# Side-chain changes in a minibinder against a UspA domain protein

The target was a UspA (universal stress protein A) domain-containing protein from Desulfovibrionaceae. Its site consisted of exposed β-strand residues flanked by helices, with a mix of hydrophobic and charged side chains. The binder had 73 residues. All structures and changes in binding described here were computed, and none was measured.

Target sequence: MERILVGIDARNPFWEALDRAMCLGPRIQARVSVLVVFPPGEGSGGEAAGSILRRVESEIAAATATGANVELFVTEGRFGPELIGAARQLKTTLLVATATGWDEQGGERETEDLGRILAGVDCRVELVSPKRGLAPKKDGL

Starting binder: NSRPFPSVKDLAEELYEKFGIKVDPNISLSSIESAVKKKVNEEKSEELKEEILKELKNYPGPLAAFIKEAIDQ

Folding the sequences together gives this model.
């Protein structure tokens, strides 16, 4: 059985990765784990934290209504390390991750977190891009 | 306790075990929020609020804050 993990960085949430994981889970009969990571200190709450969690829950509820099997996790820490640790402990078989970092193109500073994630996990990784996805669309590029 | 980081489901189970707060079969933050609010409103007990907040210290801050807002209305 496949076990999908998708991470949401609360400082720069990438909702398309969540959406992809929710669509994929039922198709391959996978359990989907959603990990929301808040930065330390800011995780003491407030309206911004609640807004992110409510958005995530709305997406999960919609996916569950169409047959997804989803569990939600919340933690504080650094996004990359927390995601890697979760992948190990949940025994993730597929990690759905963003191709963009946070801080460059609309906040992307990239590649250091992504590089660490790719080096640190044992499972397959599907990268999702805000432009078109990472998929086989070779046509107009 | 047996997991390095708790799930939302783990929180729901802890609240039931320690406080009798029963959450809908579809465990979610929203359903936990509603169940905690209902229980607190039914008992109108500051001691219950404080005990719940004390338990939440074992959970990540954003999760604790989410539930704390439900208690405070």

In the starting model, binder F5 lay on target F73, A86, Q89 and L90, while binder V8 made a backbone hydrogen bond with target L72. Binder L29, S30 and F66 met the target helix spanning G50 to E57, and binder P62 rested on target F38 and E76. Each step altered the best design so far, called the parent. Changes always refer to the binder.

## The N-terminal loop and helix 1

Step 1, F5Y/P6R/S30A, left computed binding about level. The new tyrosine hydrogen-bonded to target E82 and the backbone of E82 and A86, while R6 made only marginal contact. Binder A30 kept the backbone hydrogen bond to target E57 but lacked the serine's side-chain bond. Salt bridges from binder R3 to target E71 and binder E33 to target R54 also disappeared, so gains and losses may have cancelled. The parent was retained.

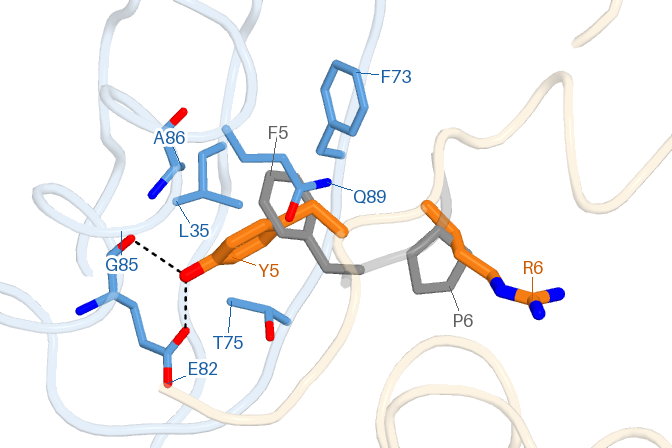
F5Y and P6R with target F73, E82, A86 and Q89; old side chains are gray, new ones orange and target residues blue. Dashes in these pictures mark polar contacts in a single prediction; only those that persist from model to model count as bonds in the text.

In step 2, P4H/S7M/F66Y was predicted to impair binding, and the variant could not be placed reliably. In the parent, binder P4 lay on target Q89, S7 hydrogen-bonded to target E71, and F66 covered target G50 and R54. Methionine could not reproduce the serine's hydroxyl bond, which was one possible cause among the three changes.

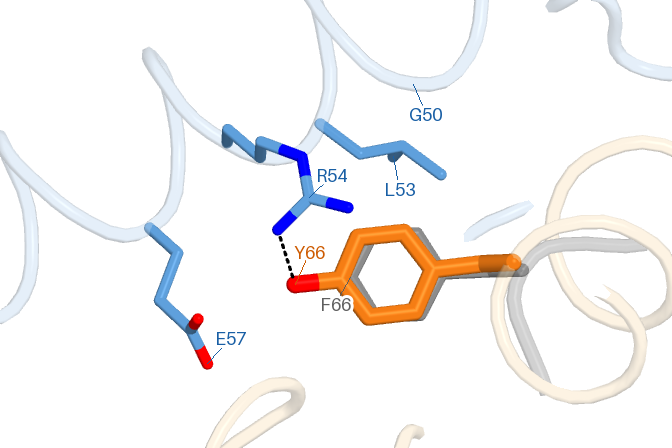
F66Y beside target G50, L53, R54 and E57.

Step 3, V8A/K9A/A65V, weakened the modelled interaction and left the pose uncertain. Binder V8 had supplied side-chain packing as well as a backbone bond to target L72, and alanine would offer less hydrophobic surface there. Binder K9 and A65 had only grazed the target.

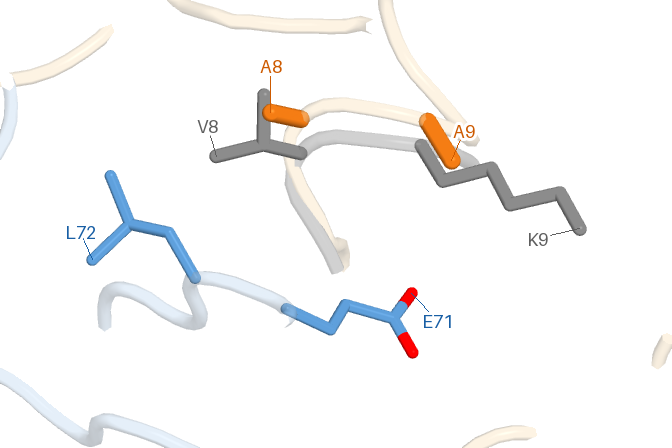
V8A and K9A near target E71 and L72.

## Helices 2 and 4

With S7N/K9R/P62T in step 4, computed binding went down, and no dependable pose emerged. Binder S7 had fitted against target E71 and F73, and P62 against target F38 and E76. Threonine replaced a rigid, nonpolar ring at the start of helix 4 with a more polar group, perhaps a poorer partner for the aromatic F38, although its effect was not isolated.

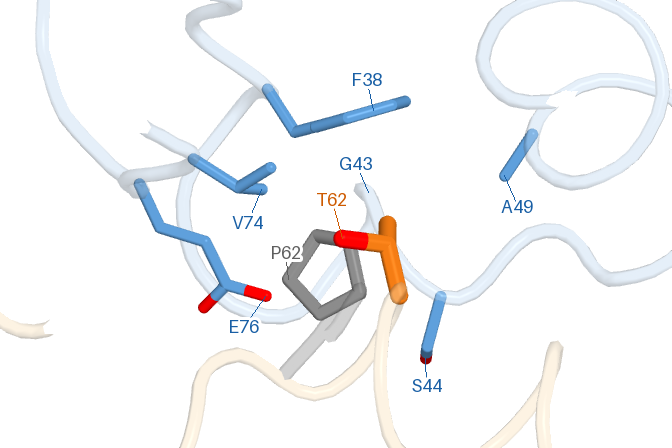
P62T among target F38, S44, V74 and E76.

Step 5, S28R/E33Y/E69Y, was computed to be unfavorable, with no well-defined complex. Tyrosine removed the charge that had paired binder E33 with target R54. Positions 28 and 69 had made little or no contact, and the added bulk at either could also have contributed.

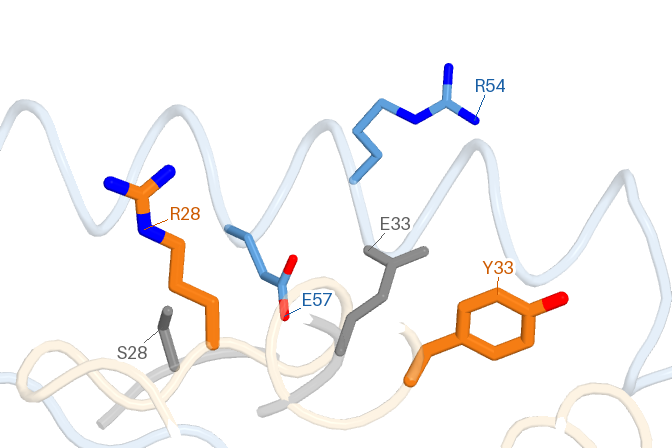
S28R and E33Y near target R54 and E57.

S7N/S30Y/P62L, in step 6, gave a predicted loss and again an unreliable pose. It replaced the serines that hydrogen-bonded to target E71 and E57, along with the proline on target F38. Leucine preserved hydrophobicity at position 62 but not the ring's compact shape. Because S7N was shared with step 4, neither result could be assigned to position 62. The starting design remained the parent.

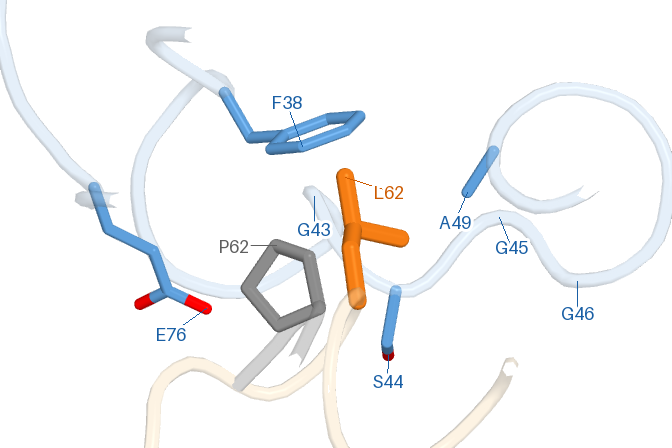
P62L beside target F38, S44, A49 and E76.

## The anchors on the target helices

Step 7, R3K/P4E/F5Y, was predicted to improve binding and became the parent. Binder K3 and E4 only brushed target Q89, giving up the earlier salt bridge to target E71 and the proline's packing. Binder Y5 lay across target T75, E82, G85, A86 and Q89, hydrogen-bonding to both the side chain and backbone of E82. A ring with a polar tip plausibly suited this shallow patch with its acidic edge, though the same tyrosine had brought no net gain in step 1.

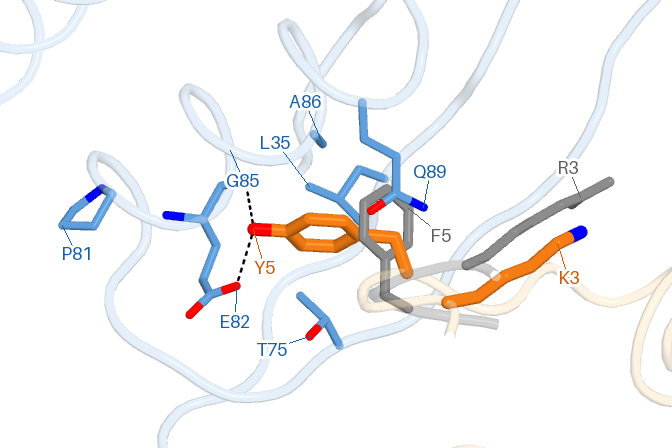
F5Y and R3K with target T75, E82, G85, A86 and Q89.

In step 8, E4G/L29G/F66N made the modelled interaction much weaker, and the binder had no settled position. Binder L29 had covered target L53, E57 and L72, and F66 had covered target L53 and R54, whereas E4 was peripheral. Removing two large hydrophobic groups around target L53 was the likeliest explanation, and both may also have supported the binder's fold.

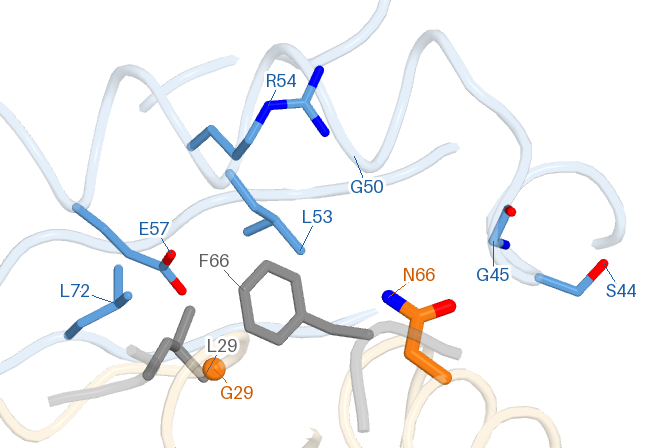
L29G and F66N facing target L53, R54, E57 and L72.

## The rim around target E57, E71 and E76

S30A/G61P produced a predicted gain in step 9 and was carried forward. In this parent, binder S30 bonded to target E57 only through its backbone, and alanine preserved that bond. Binder P61 packed against target E76, which glycine had scarcely reached. Binder Y5 also gained a backbone bond to target Q89, and P62 gained packing on target T75. Both new residues may have steadied the starts of their helices.

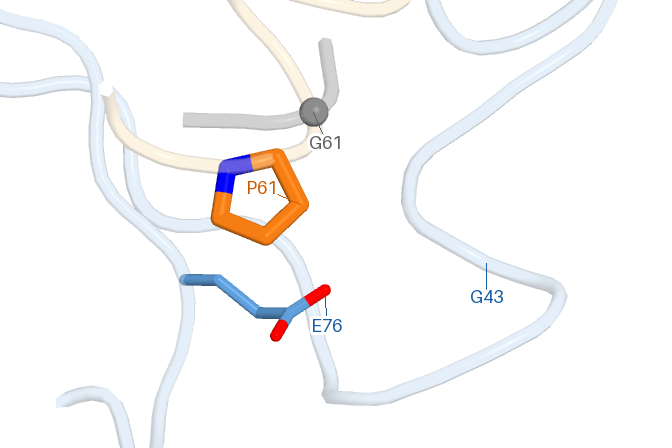
G61P next to target G43 and E76.

For step 10, K9R/S28T/A64Q, computed binding went up, and the variant became the parent. Binder R9 and T28 remained in glancing contact with target E71 and E57, respectively, and Q64 had no steady partner. The contacts did not explain the gain.

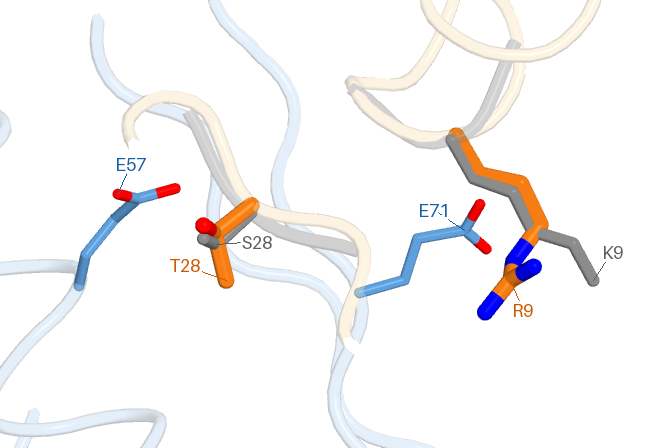
S28T and K9R near target E57 and E71.

## The loop over the target strand

Step 11, P6R/S34A/K68E, was computed to be strongly unfavorable. Binder R6 skimmed target F73 and V74 as proline had, and positions 34 and 68 stayed off the interface. However, binder A30 lost its backbone bond to target E57, and P62 lost its packing on target T75. The effect appeared indirect, possibly involving the charge reversal at position 68 on a binder facing several target glutamates.

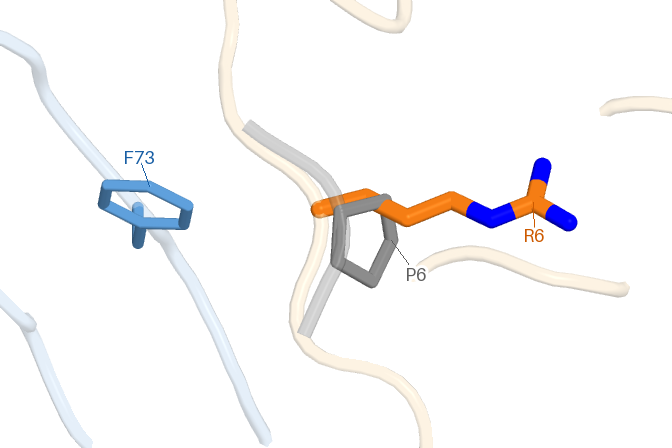
P6R beside target F73.

The modelled interaction got weaker with P6R/I27V/L63V in step 12. Binder R6 remained marginal, V27 had no steady contact, and V63 still met target V74. Binder P62 lost packing on target T75 and E76, although F66 gained it on target L53 and R54. The smaller side chains may have shifted helix 4. P6R had also appeared in the neutral step 1, so it was not clearly responsible.

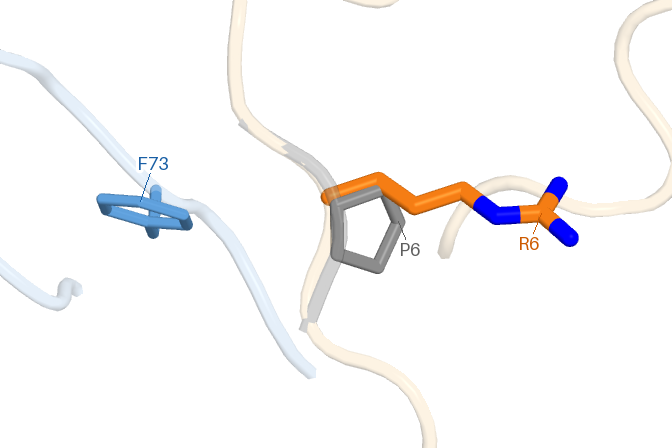
P6R shown with target F73.

Step 13, Y5N/R9S/E69D, brought a large predicted loss. Asparagine at binder position 5 made only slight contacts, without the tyrosine's packing or its hydrogen bonds to target E82 and Q89. Positions 9 and 69 had been marginal already, so the missing ring was the most plausible cause. The design from step 10 remained the parent.

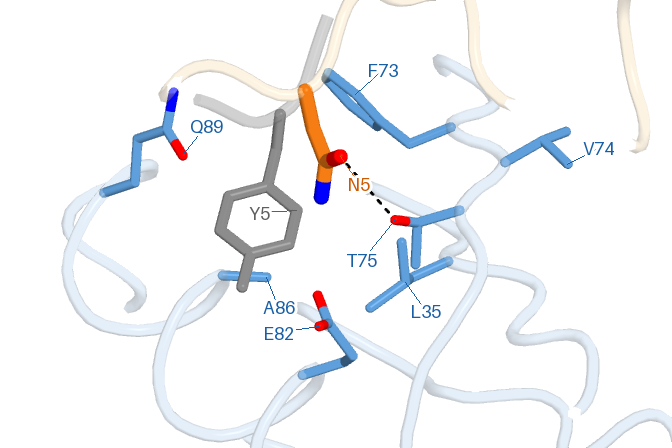
Y5N facing target T75, E82, A86 and Q89.

## Helix 4 and the supporting scaffold

S2P/V23P/P61G, in step 14, was computed to be favorable and was kept. Neither new proline had a steady target contact. Restoring glycine at binder position 61 exchanged packing on target E76 for a backbone hydrogen bond, consistent with the amide NH that proline lacks. Binder F66 gained packing on target G50, L53 and R54, while P62 and L63 lost it around target V74. Both directions of the exchange at position 61 thus accompanied predicted gains, suggesting that the better choice depended on the other changes.

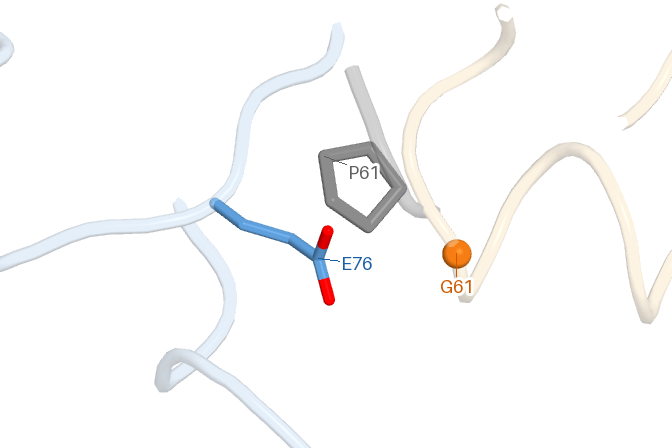
P61G beside target E76.

In step 15, P6E/L29E/P62K sent computed binding sharply down, leaving no trustworthy pose, and was discarded. Binder P6 had been peripheral, but L29 and P62 both covered hydrophobic surface. Glutamate at 29 would face target L53 and the like-charged E57, and lysine at 62 would put a charge near target F38. Either mismatch could have contributed.

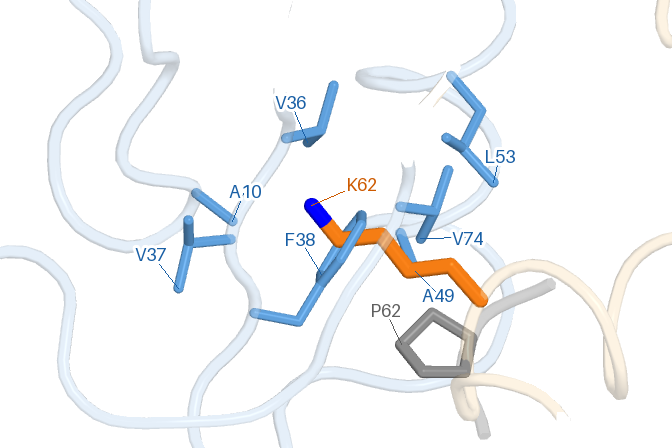
P62K, with the variant laid onto the earlier design's pose, near target F38, A49, L53 and V74.

Step 16, A12G/E33A/Y59W, strengthened the modelled interaction and was kept. None of these positions contacted the target steadily before or after. Binder L63 gained packing on target L53 and V74, while L29 lost it on target L72 and F66 on target G50. A small rearrangement within the binder was possible, but the contacts gave no clear explanation.

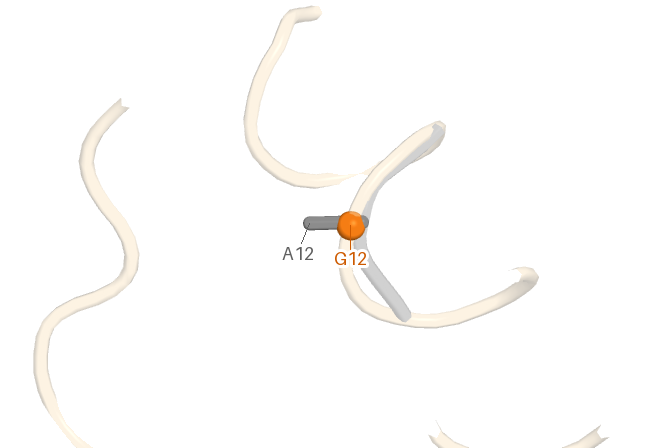
A12G, with no target residue close enough to be drawn.

## What the predictions favor

The design from step 16 was the best overall, with a confidently modelled interface and a large predicted gain over the start. It carried S2P/R3K/P4E/F5Y/K9R/A12G/V23P/S28T/S30A/E33A/Y59W/A64Q.

Final binder: NPKEYPSVRDLGEELYEKFGIKPDPNITLASIASAVKKKVNEEKSEELKEEILKELKNWPGPLQAFIKEAIDQ

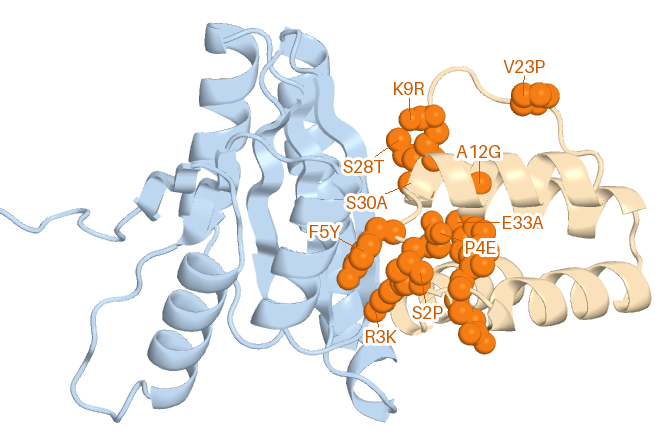
The final complex, with the target pale blue, the binder pale orange and side chains that differ from the start as orange spheres.

The predictions favored an aromatic ring with a hydroxyl at binder position 5, lying over target G85 and A86 and reaching E82. They also favored hydrophobic L29, L63 and F66 around target L53, compact prolines at 60 and 62 against target V74 and F38, and V8 on target L72 beside a small S7. Backbone hydrogen bonds from binder V8, A30 and G61 held target L72, E57 and E76. At the rim, binder K3 and R9 formed salt bridges with target E82 and E71 in the final model, although neither did when introduced.

Because changes came in groups, these preferences were inferences. The predictions argued against shrinking the side chains at binder positions 5, 8, 29, 63 and 66, replacing S7 or P62, and placing charges on the hydrophobic patches around target L53 and F38.